Binder design against a bacterial pseudouridine synthase

Target sequence: MDLTPEEIPLDVVYEDEDVLVINKPRGLVVHPAAGHWTGTLVHAVLGRLRFGPEAGGEGAGDGSGAPGRGPAGAGAGGGAAAPGSAPGREPDLGPEEDPDDSDPESGDLRPGIVHRLDKDTTGLLVVAKHPQAQQALAAQIRDRVVRREYLALVHGDPGVEAGRVEAPIGRHPRDRKRMAVVPRGGREAVTHFRVLERFRGFSLLLCRLETGRTHQIRVHLAYIGHPVAGDPVYGPRKQALGLTAQALHAFRLGFYHPRTGQWLEFEAPLPPDFAGALERLRAEGK

Starting binder sequence: MTYEEKMFELLVKYHKYLEQMFDGDISEEGFQEMQKVLKELRENGVDIMKIPKEFWEYIKEAMQ

The predicted pose of the binder on its target:
């Protein structure tokens, strides 16, 4: 396992001596796995710890395609300590090597990581800067204390104002690179959603997680017949609204600070492609 | 056809399209037809989110 520090620019929403909150771009894998042994968020965090907060400010080879908001985006006050308002999301990483939020096995292989987002899912993620913070945040994830809320643009209309999807998730029986609802042997998974806005052919949902299984929101919404728009795995093959990846964003993240016990909440703006899709739908009169 | 027979037929159709989607081989036409089936189920008072997972296994076996 190559955990060499790398100078990869990060969009830092908040940082102190104990925690780092980032807005993850599309294409940045959280931790090393098959096909992604370097250039991950773990490598970027190690680089930031070794070389300081301005590491990777050049943007070259950042692997993310993000706007390059490195040092200028660090703790500018906009999202930091904003109490109680931001929804958050935590999609899981790809299925090849990646179990669930409660995987304790990879502590040495996942320095600072307590939860994950899929490679092409965007939004808020908290990273611990030392083992004591990591242990405290991991306990909060395990105890379902952390607020994780997502925005998801889905195909169609769920036909309700709110819903709860409880269906166990495991690997697809015939394709190990896919996840599915697996009635026997799957892991418990619960996703809550509420409809925020309806459009012609699509709906914007606010999703809240009780659990964080691999691809959970994508699988659960597809399972109820409303796959996330742009999802290349769990939806129709034709790309919607010019999207090449799932319109799924970890919008709001809340947790207790591991040292002070203060409740912290953050919001992250939608990435340009997701925001653009919404603008297009709103201009079309829904 | 009875209400129950019609709803069972719609649920079988839905499950077939759902399997195609999760297998990665649903066509655009199949996806649109799945959406129509889902709408018809809802119009008849069937909420797929409330159908027990054991019942879906029964439907899968009945399709074989």
């Amino acid at each position: 396992m190559d955990l060499t520090p790398e100078e990869i620019p990060l969009d830092v929403v908040y940082e102190d001596e104990d925690v780092l909150v980032i807005n993850k771009p599309r294409g940045l894998v959280v931790h090393p796995a098959a096909g992604h042994w370097t250039g991950t968020l773990v490598h970027a965090v190690l680089g930031r710890l070794r070389f300081g907060p301005e590491a990777g400010g050049e943007g070259a080879g950042d692997g993310s395609g993000a706007p390059g908001r490195g040092p200028a985006g660090a703790g500018a006050g906009g999202g930091a300590a904003a109490p109680g308002s931001a929804p958050g999301r935590e999609p899981d990483l790809g299925p090849e090597e990646d179990p669930d939020d409660s995987d304790p096995e990879s502590g040495d292989l996942r320095p600072g990581i307590v939860h994950r987002l899929d490679k092409d899912t965007t939004g808020l993620l908290v990273v611990a800067k030392h083992p004591q913070a990591q242990q405290a945040l991991a306990a909060q994830i395990r105890d379902r204390v952390v607020r994780r809320e997502y925005l998801a643009l889905v195909h169609g209309d769920p036909g309700v104002e709110a819903g709860r999807v409880e269906a166990p998730i495991g690997r697809h029986p015939r394709d190990r690179k896919r996840m599915a609802v697996v009635p026997r042997g799957g892991r418990e998974a619960v996703t809550h959603f509420r409809v925020l806005e309806r459009f012609r052919g699509f709906s914007l949902l606010l999703c809240r997680l009780e659990t964080g299984r691999t691809h959970q929101i994508r699988v659960h919404l597809a399972y109820i017949g409303h796959p996330v728009a742009g999802d290349p795995v769990y939806g129709p093959r034709k790309q919607a609204l010019g999207l090449t990846a799932q319109a799924l964003h970890a919008f709001r993240l809340g947790f207790y600070h591991p040292r002070t016990g203060q409740w912290l909440e953050f919001e992250a703006p939608l990435p340009p492609d997701f925001a653009g899709a919404l603008e297009r739908l709103r201009a079309e009169g829904k | 056809m009875t209400y129950e027979e019609k709803m069972f037929e719609l649920l079988v159709k839905y499950h077939k399209y759902l399997e195609q989607m999760f297998d990665g081989d649903i066509s655009e036409e199949g996806f649109q037809e799945m959406q129509k089936v889902l709408k018809e189920l809802r119009e008849n008072g069937v909420d797929i989110m409330k159908i027990p997972k054991e019942f879906w296994e029964y439907i899968k076996e009945a399709m074989q």

Every structure and every effect on binding described here comes from computation, not experiment.

1. Binder Leu18 rests on target Tyr223, Ile48 on target Ile224, and Glu57 forms a salt bridge with target Arg184. What do p.Leu18Val, p.Ile48Val and p.Glu57Asp do together?

Prediction: Binding weakens, so the start remains the running best. Val18 still meets Tyr223, but Val48 only grazes Ile224 and Asp57 loses the bridge. The shorter side chains probably lack reach.

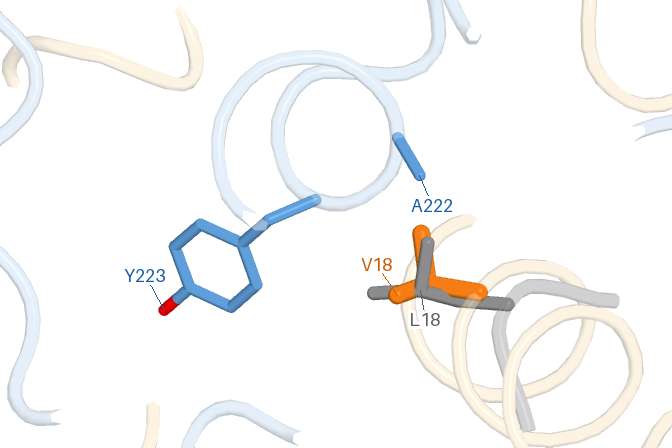
p.Leu18Val beside target Ala222 and Tyr223, with the old side chain gray, the new one orange and target residues blue. These views use one predicted model apiece and draw its polar contacts as dashes; the text follows the consensus of the predictions, so the two can differ.

2. Binder Met34 brushes target Gly225, while loop residues Ile48 and Met49 lie against target Ile224, Met49 also meeting target Phe193. What follows from p.Met34Leu, p.Ile48Leu and p.Met49Leu?

Prediction: A loss, and the step is discarded. Leu48 and Leu49 largely leave Ile224, and binder Tyr14 loses its hold on Gly225. Looser packing may be responsible.

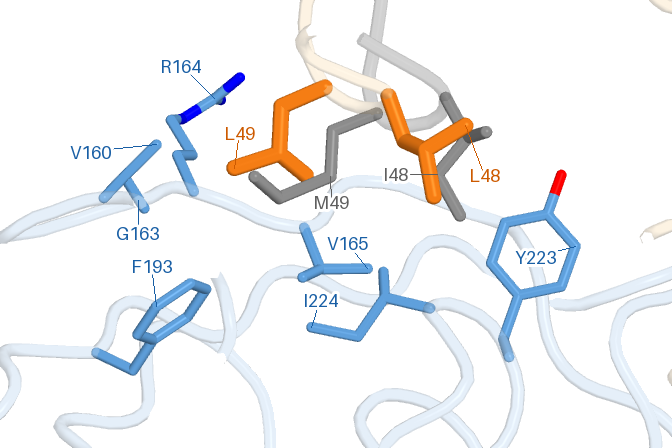
p.Met49Leu and p.Ile48Leu near target Phe193 and Ile224.

3. In the binder's first helix, Phe22 contacts target His172, Ala180, Val219, Ala222, Tyr223 and Tyr234. In its second, Gln35 hydrogen-bonds to the target backbone at Gly225, and Arg42 at Asp157 and Pro158. How do p.Phe22Met, p.Gln35Met and p.Arg42Asn fare?

Prediction: Binding strengthens, making this the running best. Met22 keeps Ala222 and Tyr223, Met35 packs against target His155, and Asn42 retains the Asp157 bond. The backbones of binder residues 21 and 22 now bond to target Arg178. Flexible methionine may let the helix settle differently, though no replacement can be credited alone.

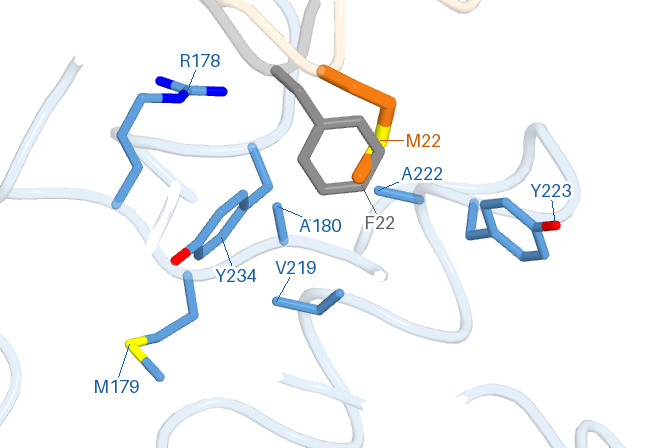
p.Phe22Met among target Arg178, Ala222, Tyr223 and Tyr234.

4. Binder Tyr14 bonds to the backbone of target Gly225, Glu28 leans on target Lys238, and Tyr58 has no lasting contact. What comes of p.Tyr14Phe, p.Glu28Asp and p.Tyr58Glu?

Prediction: Little changes, and the running best stands. Phe14 still covers Gly225 but lacks the bonding hydroxyl. Asp28 bonds to the backbone of target Arg237 and Lys238, perhaps compensating.

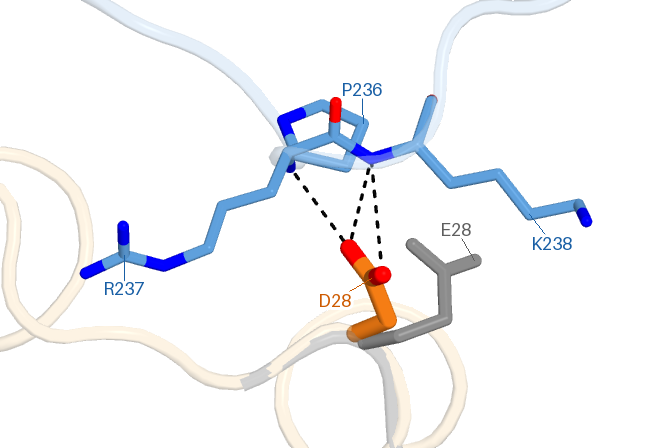
p.Glu28Asp beside target Arg237 and Lys238.

5. Binder Met21 sits on target Ala222 and Pro227, Met35 on target His155, and Leu38 on target Gly225 and His226. What is the effect of p.Met21Gln, p.Met35Ala and p.Leu38Asn?

Prediction: A large loss, so none is kept. The binder shifts: Gln21 bonds to the backbone of target Tyr234 but leaves Pro227, while Ala35 and Asn38 scarcely reach the target. New polar contacts apparently cannot replace the nonpolar packing.

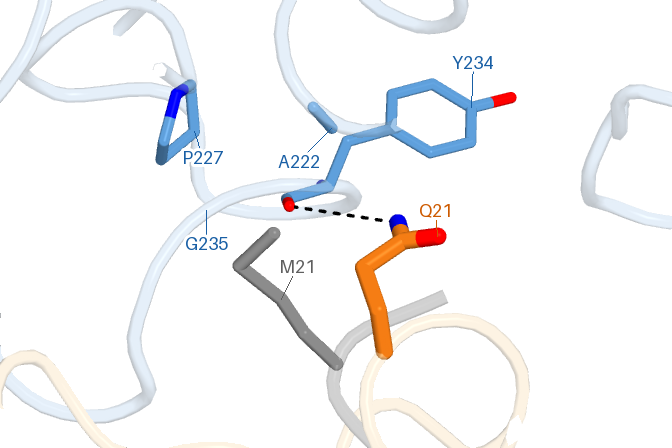
p.Met21Gln near target Ala222, Pro227 and Tyr234.

6. Binder Leu18 meets target Tyr223, loop residue Ile26 skims target Arg237, and Met35 covers target His155. What happens with p.Leu18Val, p.Ile26Leu and p.Met35Leu?

Prediction: Binding weakens sharply, and the step is dropped. The binder cannot be placed reliably, so no contacts explain the loss. All these replacements stay hydrophobic, suggesting that shape matters too.

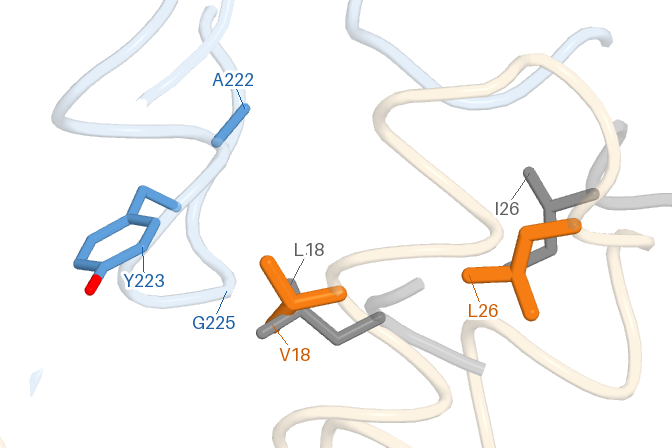
p.Leu18Val and p.Ile26Leu, with target Ala222, Tyr223 and Gly225.

7. Binder Leu18 and Met22 share target Tyr223, and Ile48 touches target Ile224. How does the design respond to p.Leu18Tyr, p.Met22Leu and p.Ile48Met?

Prediction: With a steep loss, leaving the running best in place. No dependable binding arrangement emerges. Tyrosine could crowd the target helix, but that is conjecture.

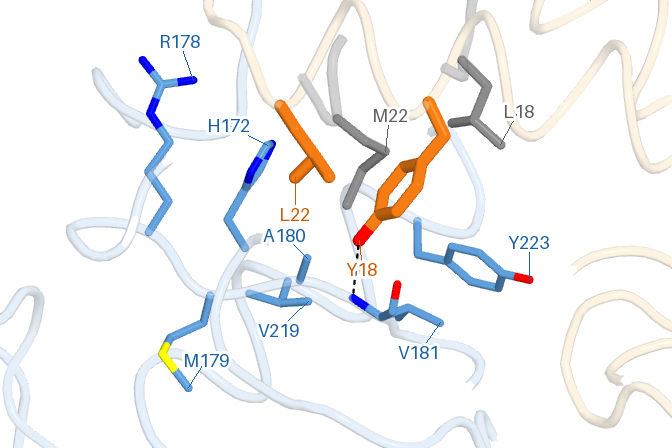
p.Met22Leu and p.Leu18Tyr near target Arg178 and Tyr223.

8. Binder His15 has no stable contact, Met21 lies on target Ala222 and Pro227, and Met49 on target Phe193 and Ile224. What do p.His15Arg, p.Met21Leu and p.Met49Leu bring?

Prediction: A gain, and this becomes the running best. Leu21 preserves methionine's contacts and adds target Gly235, so its branched shape may fit better. Arg15 stays clear of the target, Leu49 keeps both partners, and binder Ile48 slips off Ile224. Leu49 also appeared in step 2's predicted loss, so its own contribution is uncertain.

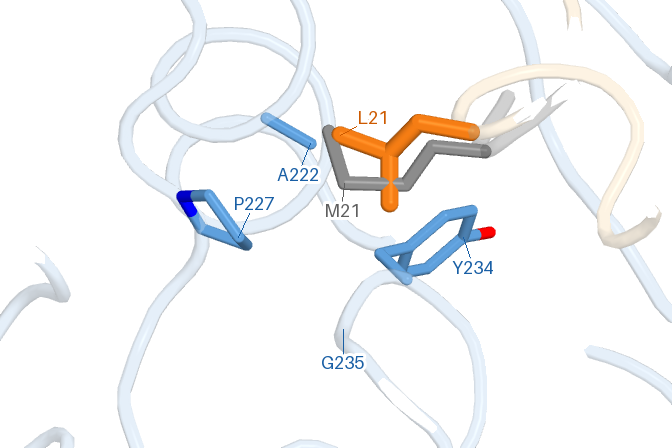
p.Met21Leu among target Ala222, Pro227 and Gly235.

9. Binder Glu28 now bonds to the backbone of target Arg237 and Lys238, Asp47 grazes target Val160, and Lys50 makes no consistent contact. Where do p.Glu28Asp, p.Asp47Ser and p.Lys50Ser lead?

Prediction: Binding is about level, and they are not carried forward. Asp28 keeps those bonds, while the serines hardly engage the target. With step 4, this suggests that either acid suits this basic target loop.

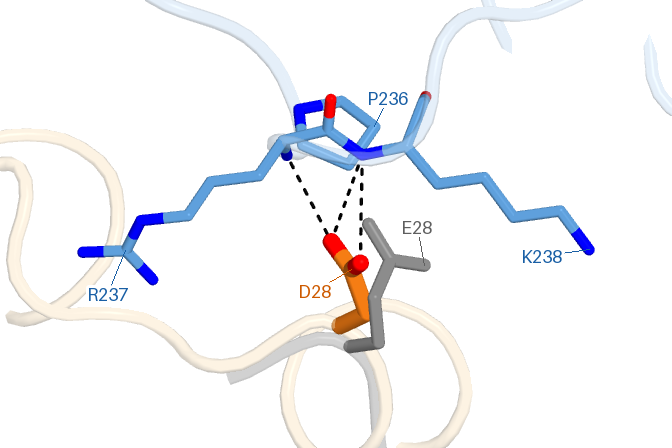
p.Glu28Asp alongside target Pro236, Arg237 and Lys238.

10. Binder Leu18 contacts target Tyr223, Asp23 pairs with target His172 and Arg174, and Phe31 nestles against target His155, Pro227 and Pro236. What results from p.Leu18Met, p.Asp23Trp and p.Phe31Tyr?

Prediction: Binding is much weaker, and the step is set aside. The binder's position is uncertain. Tryptophan cannot form aspartate's salt bridge, and tyrosine adds a hydroxyl near the prolines; either could contribute.

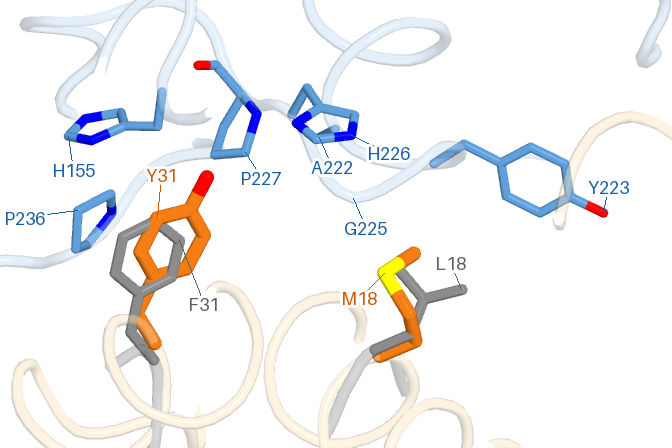
p.Phe31Tyr and p.Leu18Met, overlaid on the earlier pose, with target His155, Tyr223 and Pro227.

11. Binder Leu21 and Met22 lie against target Ala222 and bond through their backbones to target Arg178, while Met35 meets target His155. What do p.Leu21Met, p.Met22Val and p.Met35Ile do?

Prediction: They weaken binding greatly and are not retained. No trustworthy pose is found. Met21 was accommodated earlier, so suspicion falls on valine and isoleucine, whose branching near the backbone suits helices less well.

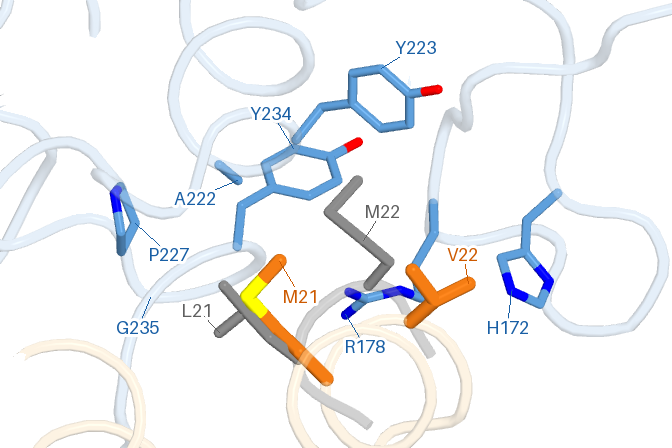
p.Leu21Met and p.Met22Val, overlaid on the earlier pose, with target Arg178, Ala222 and Pro227.

12. Binder Leu18 and Met22 flank target Tyr223, and Phe31 rests on target His155, Pro227 and Pro236. How do p.Leu18Phe, p.Met22Phe and p.Phe31Tyr turn out?

Prediction: A heavy loss, with no change of running best. The docking is unresolved. Phe22 fitted the starting design, so the other replacements, or the combined bulk, seem likelier causes.

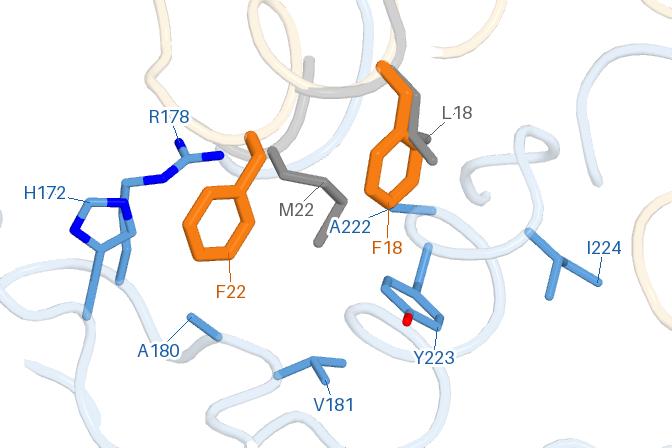
p.Met22Phe and p.Leu18Phe, overlaid on the earlier pose, with target Ala222 and Tyr223.

13. Binder Leu18 touches target Tyr223, Ile26 now lacks a regular partner, and Leu38 covers target Gly225. What follows p.Leu18Phe, p.Ile26Ala and p.Leu38Ala?

Prediction: Binding drops far below the running best, which stays. Without a credible pose, the cause is unclear. The alanines may remove packing within the binder as well as against the target.

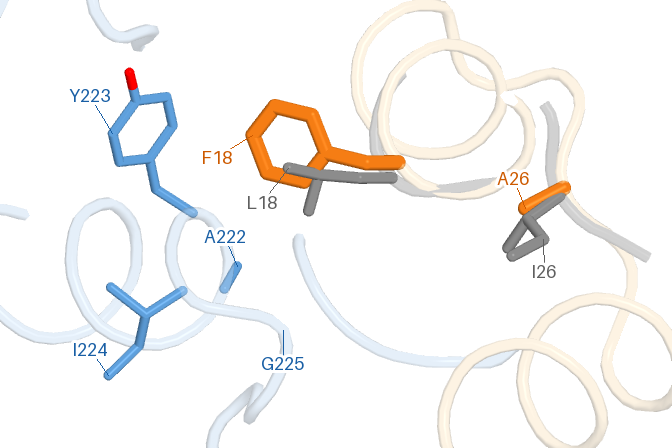
p.Leu18Phe and p.Ile26Ala, overlaid on the earlier pose, with target Tyr223 and Gly225.

14. Binder Leu18 leans on target Tyr223, loop residue Gly24 lightly touches target Arg178 and Arg237, and Leu38 sits on target Gly225. What comes of p.Leu18His, p.Gly24Tyr and p.Leu38Glu?

Prediction: A large loss, and none is adopted. His18 bonds to the Tyr223 backbone, Tyr24 reaches target His172, Arg178 and Tyr234, and Glu38 bonds to target His226. However, binder Tyr14 loses its contacts and Leu21 its Arg178 bond. Polar groups probably substitute poorly for the leucines' packing.

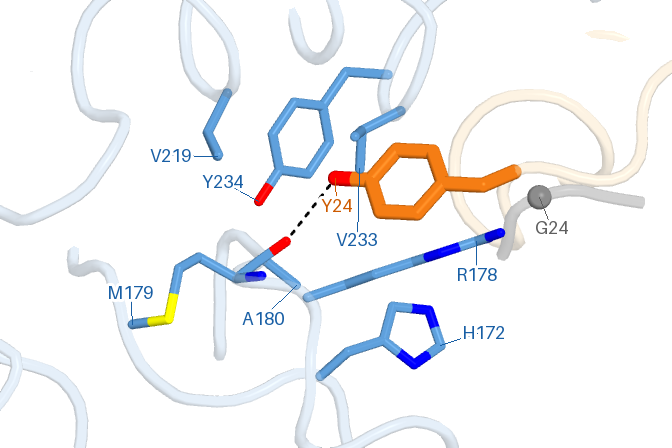
p.Gly24Tyr among target His172, Arg178 and Tyr234.

The best design overall comes from step 8. It combines p.His15Arg, p.Met21Leu, p.Phe22Met, p.Gln35Met, p.Arg42Asn and p.Met49Leu, and is predicted to bind more strongly than the start, with a confidently modelled interface.

Final binder sequence: MTYEEKMFELLVKYRKYLEQLMDGDISEEGFQEMMKVLKELNENGVDILKIPKEFWEYIKEAMQ

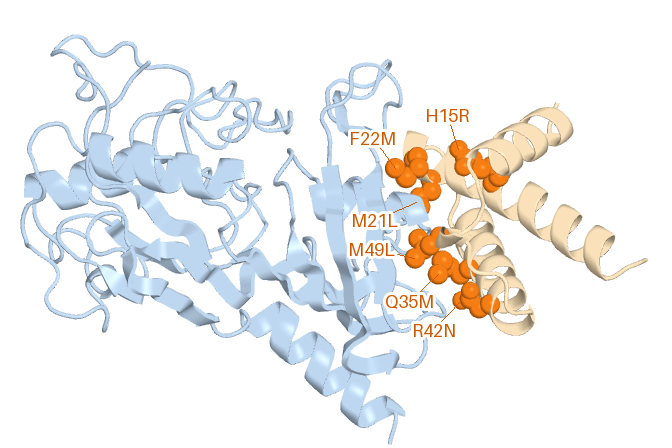
The final complex, with the target pale blue, the binder pale orange and side chains that differ from the start as orange spheres.

The predictions favor a nonpolar core: binder Leu18, Leu21 and Met22 on target Ala222, Tyr223 and Pro227; Phe31 and Met35 on target His155; Leu38 and an aromatic residue at 14 over target Gly225; and leucine or methionine at 49 on target Phe193 and Ile224. Around it, they favor binder Asp23 facing target His172 and Arg174, either acid at 28 beside target Arg237 and Lys238, and Asn42 bonding to the target's Asp157 backbone.

They disfavor polar side chains at binder positions 21 and 38, and every variant that alters Leu18, Phe31 or Met35 carries a predicted loss. These replacements always came in groups, so the patterns are firmer than the blame on any single residue.